# Mutations at the interface between a minibinder and an OmpA-like domain

Target, an OmpA-like domain-containing protein from Alphaproteobacteria (possibly one domain of it): MRVNFAFDSAAIALDQKPALRQLCRIMEEMDIKLVRVIGHTDAVGGAAYNQQLSMLRAKEVTRFFADECHIALERLEAVGVGEQFLLNSGNPKADENRRVEFQAVS

Starting binder, 69 residues: MKENYKIKIIFWKGKYIVKIVDKKGNEVKKLDLDVKTLKEVFDYLKKNHPEIYEYIMKNPGALTFIFPF

Here is the predicted structure of the unmutated complex.
């Protein structure tokens, strides 16, 4: 379903939502005051498109945290970095490069 | 553990991987865990790798959680 994944590439997959809810609980249990939500893409496509997609991914996750976990928006910083920081730089097109990272800022 | 490590907790294909990364970005440790929840990840670290667990508790800013899209 690659066409559907590209179309919904900023959408949070249904099977990801339980893990994200657990992260909300971890934030509260560890007293993490601020989290940077960092959107990433693989190296497929143009850099400008990937920059926008990465920001959209970060914002969708931020909205999920605000809506589902009731985390105040000032505790969440959305950042999109496109394809600039690949998780697997040896395989720029690998699926694992398409991700969102949550960096605790303490 | 030494200072300036990053702890990456990665949800991949329904399970968690824990990577310890030094300040230069080199992976110095990788744990492929057969667990499906973050609670199980932290329980595993507390029981089996208490030095990593204690580092995380003392340095929450070292944590990065990674979820694929």
């Amino acid at each position: 379903m690659r066409v559907n994944f590209a179309f919904d590439s900023a959408a949070i997959a249904l099977d990801q939502k339980p893990a994200l809810r657990q992260l909300c609980r971890i934030m509260e249990e560890m007293d993490i005051k601020l989290v940077r939500v960092i959107g990433h893409t693989d190296a497929v496509g143009g850099a400008a498109y990937n920059q926008q997609l990465s920001m959209l991914r970060a914002k969708e996750v931020t909205r999920f945290f605000a809506d589902e976990c009731h985390i105040a928006l000032e505790r969440l910083e959305a950042v999109g970095v496109g394809e600039q920081f690949l998780l697997n730089s040896g395989n720029p097109k690998a699926d694992e490069n398409r991700r969102v990272e949550f960096q605790a800022v303490s | 553990m030494k200072e300036n490590y990053k702890i990456k907790i990665i949800f991949w294909k329904g399970k968690y991987i824990v990577k310890i990364v030094d300040k230069k970005g080199n992976e110095v440790k990788k744990l492929d865990l057969d667990v499906k929840t973050l609670k199980e990840v932290f329980d595993y670290l507390k029981k089996n790798h208490p030095e990593i667990y204690e580092y995380i508790m003392k340095n929450p800013g070292a944590l990065t959680f990674i979820f694929p899209f």

The site combines a target β-strand with a neighboring helix. In the starting design, binder L63, F65 and F67, all in strand 4, form backbone hydrogen bonds with target A104, F102 and V100, respectively. Binder L38, F42, M57 and several strand 4 side chains cover the helix face bearing target A19, L23, I26 and M30. The binder's C-terminal F69 lies among target A10, A11, I12, R57, V61, R99 and V100.

All structures and effects on binding described here come from computational prediction, not from experiment. Each step mutates the baseline, meaning the best binder design so far.

## Step 1. Y16H/F42M

Under the Y16H/F42M variant, interaction with the target is predicted to be disfavored. Binder Y16, in strand 2, grazes target A19, and F42, in helix 1, rests against target I26; neither replacement keeps a steady contact. Binder F69 also loses target A10, A11 and I12, although new contacts appear with target L87 and R98. Reduced nonpolar packing may explain the decline, but neither mutation can be singled out. Both are discarded.

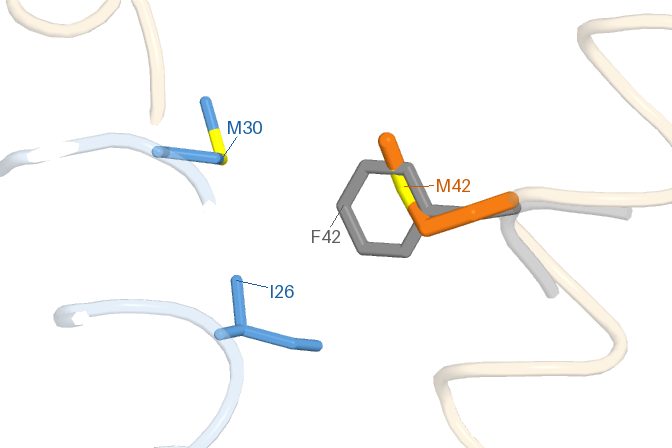
F42M beside target I26 and M30, with the old side chain in gray, the new one in orange and target residues in blue. Each close-up shows one of several predicted models, with close polar atoms joined by dashes; only those that persist from model to model count as bonds in the text.

## Step 2. F65Y

With F65Y, binding to the target drops, according to the model. Binder F65 lies against target L23 and F102, whereas the tyrosine variant cannot be placed reliably. The added hydroxyl may be poorly suited to these nonpolar neighbors. The baseline keeps F65.

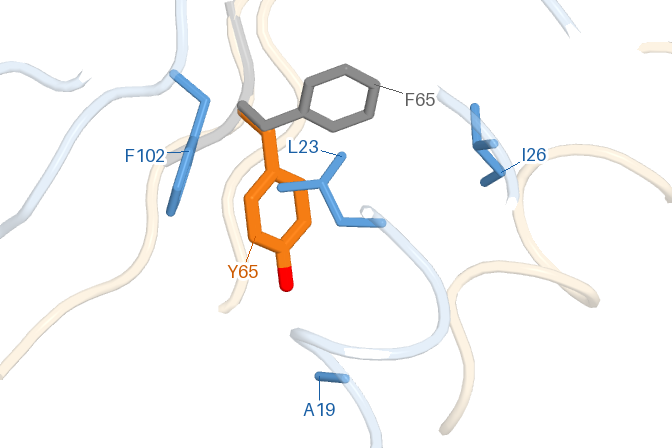
F65Y with target A19, L23, I26 and F102.

## Step 3. Y16K

Applied to the baseline, Y16K is predicted to be binding-neutral. Lysine gives up the tyrosine's marginal contact with target A19, which binder F11 now meets, and contacts with target A11, I12 and D95 lapse elsewhere. The ring at position 16 thus seems to contribute little. The mutation is not kept.

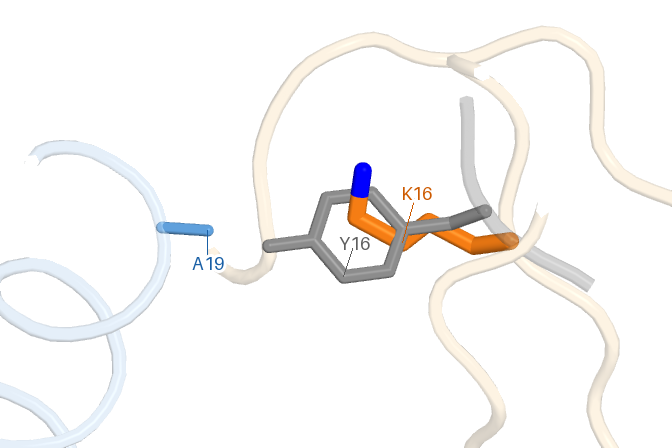
Y16K with target A19.

## Step 4. F65M

Interaction with the target is expected to be disfavored under F65M. Methionine still meets target L23 and F102 and preserves the backbone bond to the latter. However, binder L63 loses its backbone bond to target A104, while contacts with target L20 and A10 also disappear. A flexible chain may support the paired strand less well than a rigid ring, and F65 stays.

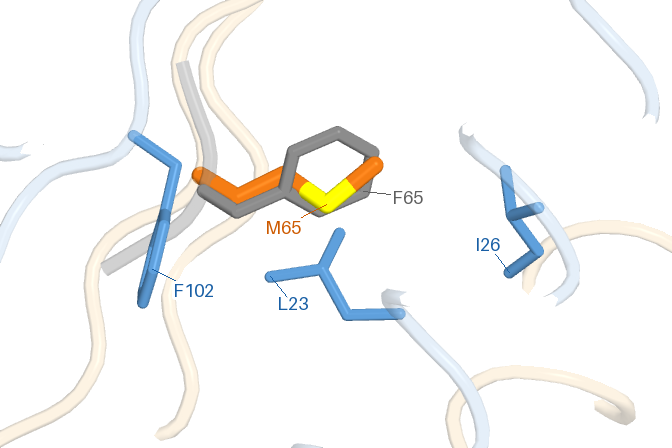
F65M with target L23, I26 and F102.

## Step 5. Y5E/F69W

With Y5E/F69W, modeled binding rises. Binder position 5, in a loop, has no steady target contact as either residue. At the C-terminus, tryptophan retains most of the phenylalanine's contacts, shifts its packing from target R99 to R98, and adds a hydrogen bond to the backbone of target S9. Binder F67 loses target L20.

The indole offers a broader surface and an NH donor, which plausibly suits this pocket, although its effect is not separated from that of Y5E. Both mutations enter the baseline.

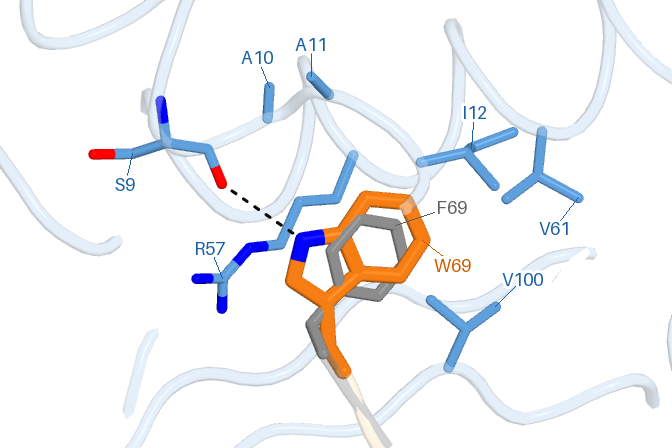
F69W among target S9, A10, A11, I12, R57, V61 and V100.

## Step 6. K39E

On the new baseline, K39E is computed to be binding-neutral. Binder K39, in helix 1, makes no lasting target contact, and glutamate only brushes target Q22. The position appears too peripheral for charge reversal to matter, and K39 remains.

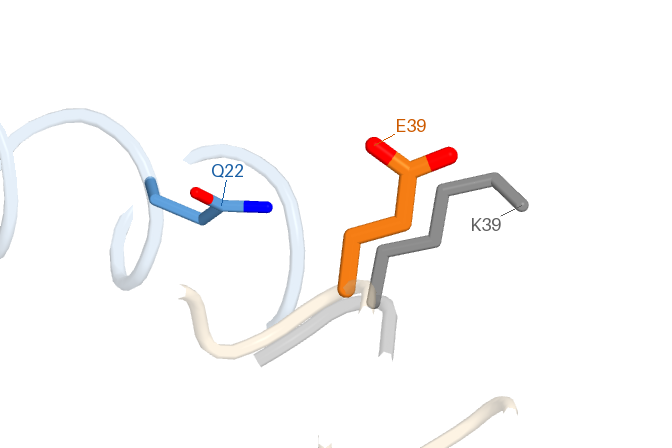
K39E with target Q22.

## Step 7. F42M/F67T

Under F42M/F67T, the interaction is predicted to be disfavored. Binder F42 covers target I26 and M30, whereas methionine only skims I26. Threonine at binder position 67 keeps the strand pairing and the contact with target F102, and forms a hydrogen bond with target Q16, but gives up target A19 and L23. The polar bond and a new contact between binder P60 and target I32 apparently cannot offset the removal of both rings. Neither mutation is kept.

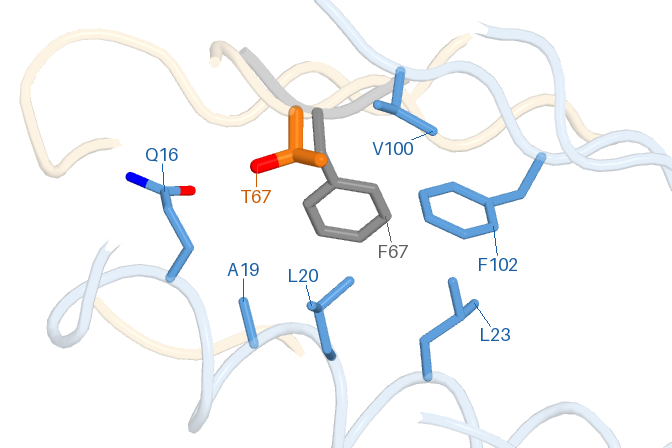
F67T with target Q16, A19, L20, L23, V100 and F102.

## Step 8. L38R

With L38R, predicted binding drops sharply. Binder L38, in helix 1, nestles against target Q22, L23 and I26, with a hydrogen bond from its backbone to Q22. The arginine variant has no dependable modeled position. A long, charged side chain probably fits poorly on this largely hydrophobic patch, and L38 stays.

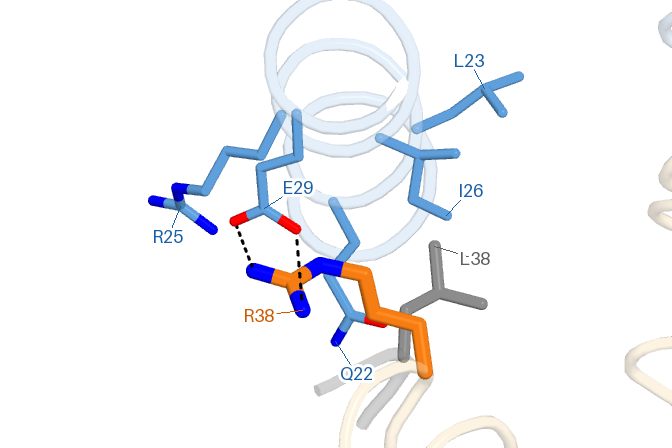
L38R with target Q22, L23, R25, I26 and E29.

## Step 9. F11Y

Applied to the baseline, F11Y is binding-neutral in the model. Binder F11, in strand 1, has no persistent target contact in this baseline. Tyrosine reaches target A19, and binder F67 regains target L20, but these additions bring no clear predicted benefit. The baseline is unchanged.

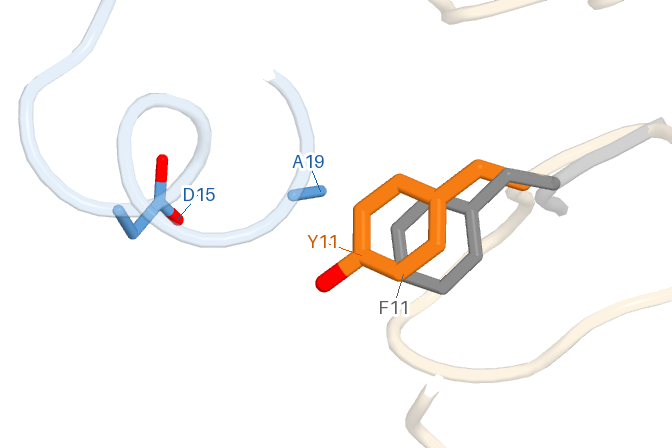
F11Y with target D15 and A19.

## Step 10. F42L

Under F42L, interaction with the target is expected to be essentially unaffected. Leucine holds target I26 but loses M30, while binder F67 picks up target L20. A branched aliphatic side chain therefore seems able to stand in for the ring. The baseline retains F42.

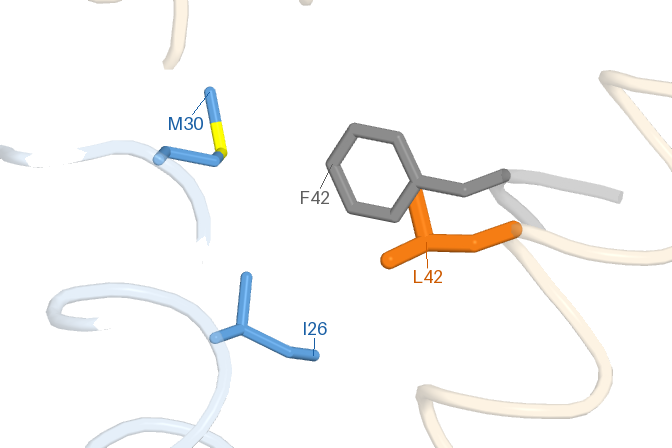
F42L with target I26 and M30.

## Step 11. F65K/I66K

With F65K/I66K, modeled binding falls steeply. In the baseline, binder F65 contacts target L23 and F102, and its neighbor I66 lies along target R99 and E101. Neither lysine can be positioned with confidence. Burying a charge at position 65 is a likely cost, though I66K may also contribute. Both are discarded.

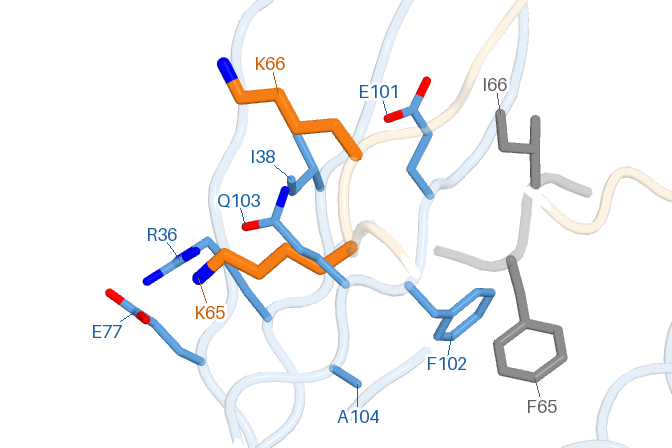
F65K/I66K, laid onto the earlier design's pose, with target R36, I38, E77, E101, F102, Q103 and A104.

## Step 12. F65Y/W69D

Applied to the baseline, F65Y/W69D strongly disfavors predicted binding. The variant's placement is too uncertain to assign contacts. F65Y was already unfavorable alone in the starting design, and aspartate removes the ring that spans target A10, A11, I12 and V61. Any attraction to target R57 or R98 seems insufficient to compensate. The baseline stands.

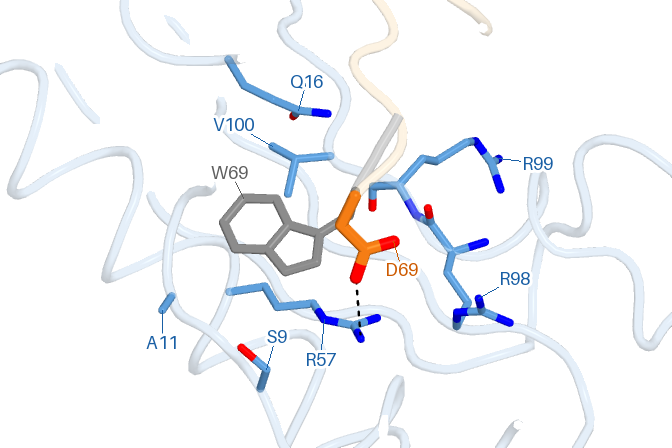
W69D with target S9, A11, Q16, R57, R98, R99 and V100.

## Step 13. L38W/P68E

Under L38W/P68E, the interaction is computed to be disfavored. Tryptophan retains the leucine's contacts and adds both packing against target A19 and a hydrogen bond to its backbone. Binder P68, in strand 4, lightly touches target Q16, R98 and R99, while glutamate bonds through its backbone to Q16. Further contacts appear elsewhere, so the contacts do not explain the decline. Neither mutation is adopted.

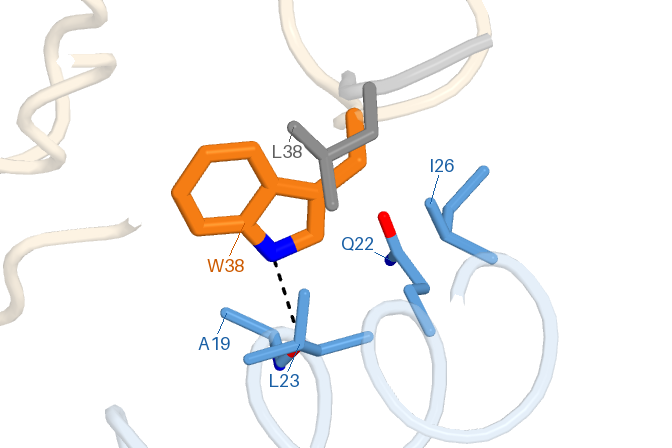
L38W with target A19, Q22, L23 and I26.

## Step 14. P68G

With P68G, binding drops in the model. Glycine also forms a backbone hydrogen bond to target Q16, and the binder gains contacts with target A19 and L20. These gains do not account for the result. Proline may help by restraining the backbone between binder F67 and W69, which would fit step 13 as well. P68 stays.

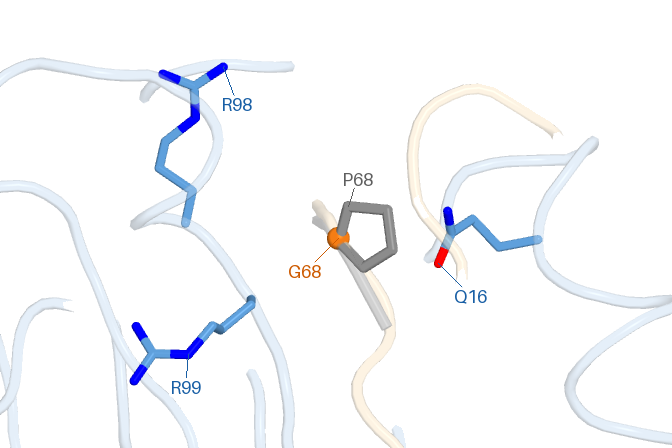
P68G with target Q16, R98 and R99.

## Step 15. F65Y

Applied alone to the Y5E/F69W baseline, F65Y is predicted to disfavor binding. Here tyrosine keeps the contacts with target L23 and F102, including the backbone bond. However, binder F42 loses target M30, and binder F67 exchanges target L23 for L20. Accommodating the hydroxyl may disturb the surrounding hydrophobic cluster. F65 is retained.

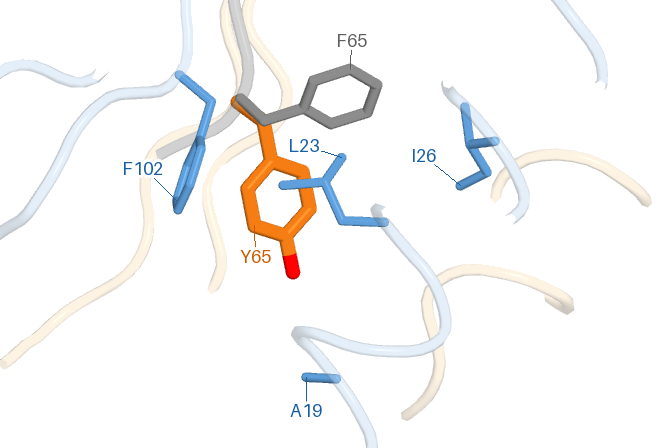
F65Y beside target A19, L23, I26 and F102.

## Step 16. I20L/W69I

Under I20L/W69I, interaction with the target is expected to be disfavored. Binder position 20, in strand 2, makes no steady target contact before or after. Isoleucine at position 69 keeps the backbone bond to target R98 but loses the bond to target S9 and the packing with A10, A11, I12 and V61. Binder W12 also loses target D95. An underfilled pocket is a plausible cause, although I20L is not tested separately. Both are discarded.

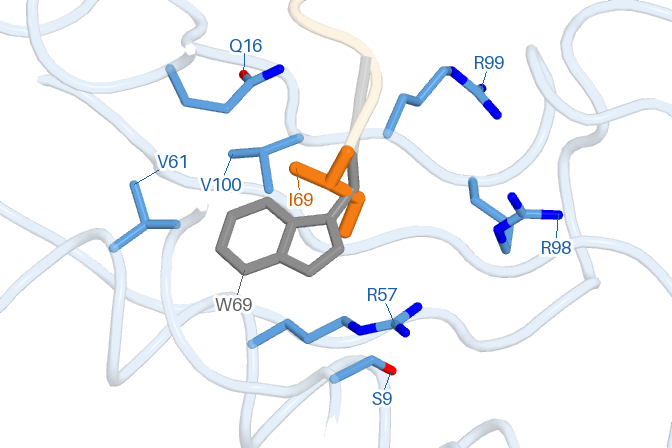
W69I with target S9, Q16, R57, V61, R98, R99 and V100.

## Step 17. P60I

With P60I, predicted binding rises. Binder P60, in the loop before strand 4, makes only glancing contact with target M30, I32, A104 and S106. Isoleucine settles against target I32 and S106, probably extending the hydrophobic interface at this end of the strand. P60I joins the baseline.

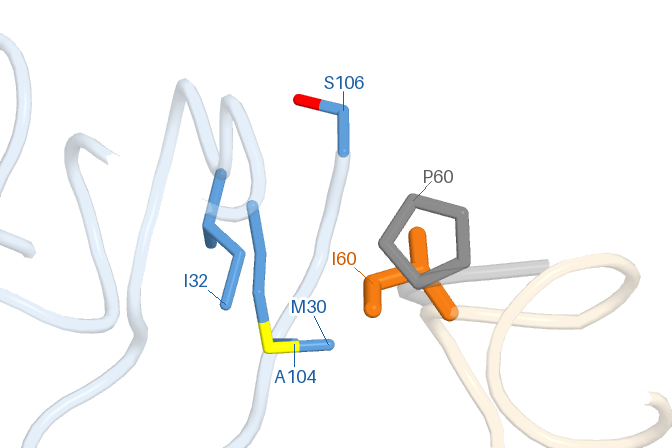
P60I with target M30, I32, A104 and S106.

## Step 18. K39E

Applied to the baseline carrying I60, K39E is binding-neutral in the model. Lysine grazes target Q22, whereas glutamate sits near the similarly charged target E29. Any repulsion appears small, perhaps because solvent screens it. K39 remains.

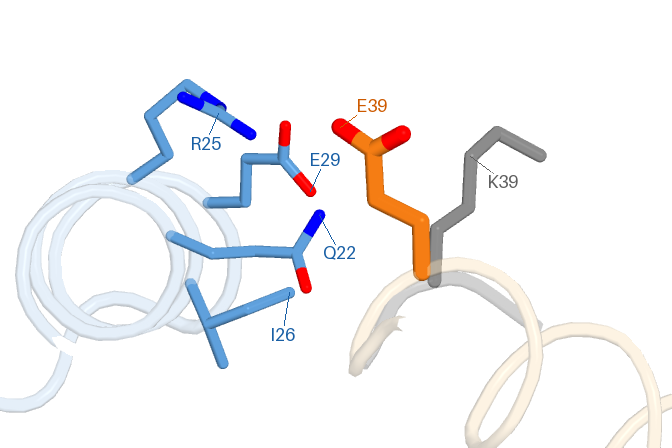
K39E with target Q22, R25, I26 and E29.

## Step 19. F11L

Under F11L, interaction with the target is predicted to be favored. In this baseline binder F11 rests against target A19, which the smaller leucine scarcely reaches. The reduced contact does not explain the improvement. F11L is carried forward.

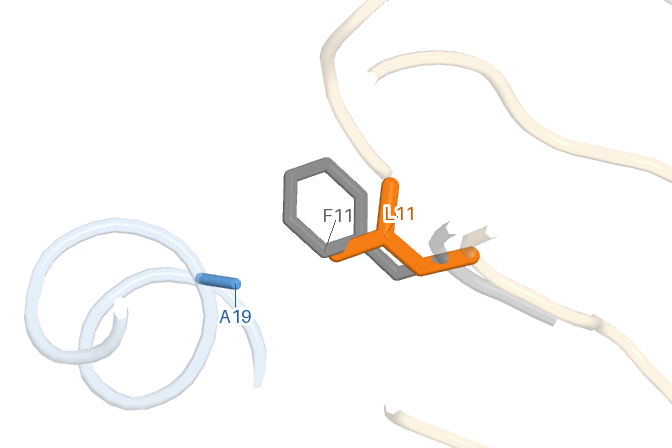
F11L with target A19.

## Final design

The best design overall carries Y5E/F11L/P60I/F69W: MKENEKIKIILWKGKYIVKIVDKKGNEVKKLDLDVKTLKEVFDYLKKNHPEIYEYIMKNIGALTFIFPW

Its predicted binding is far better than that of the starting design, and its interface is modeled with confidence.

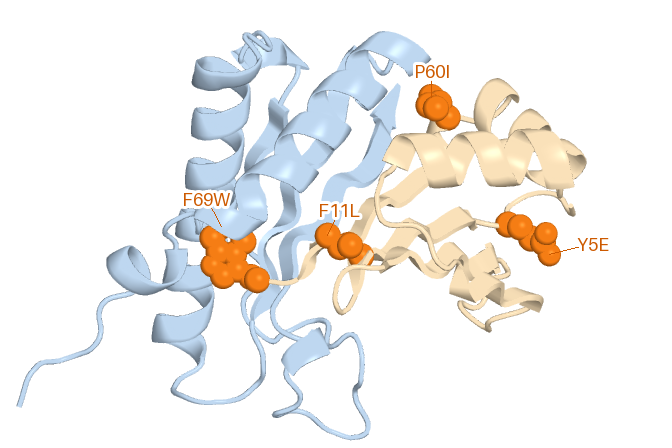
The final complex, with the target in pale blue, the binder in pale orange and side chains that differ from the start as orange spheres.

## What this target wants from a binder

The predictions favor a binder strand that pairs with target V100, F102 and A104 while presenting nonpolar side chains to the adjacent helix. Binder position 65 prefers phenylalanine, even over tyrosine or methionine. Binder F67 and L38 complete the cluster around target L23, and position 42 accepts phenylalanine or leucine against target I26.

At one end of the strand, the model favors isoleucine at binder position 60, against target I32 and S106. At the other, it favors proline at 68 followed by a large aromatic residue; W69, introduced together with E5, fills the pocket and bonds to the backbone of target S9. Leucine is preferred at binder position 11 for reasons that remain unclear, while the single mutations at 16 and 39 make little difference.

The predictions argue against arginine at binder position 38 and glycine at 68. On the evidence of paired mutations, they also discourage lysines at 65 and 66 and smaller, nonaromatic residues at 67 or 69. Extra contacts or hydrogen bonds alone do not ensure better predicted binding, particularly when they come at the expense of hydrophobic packing.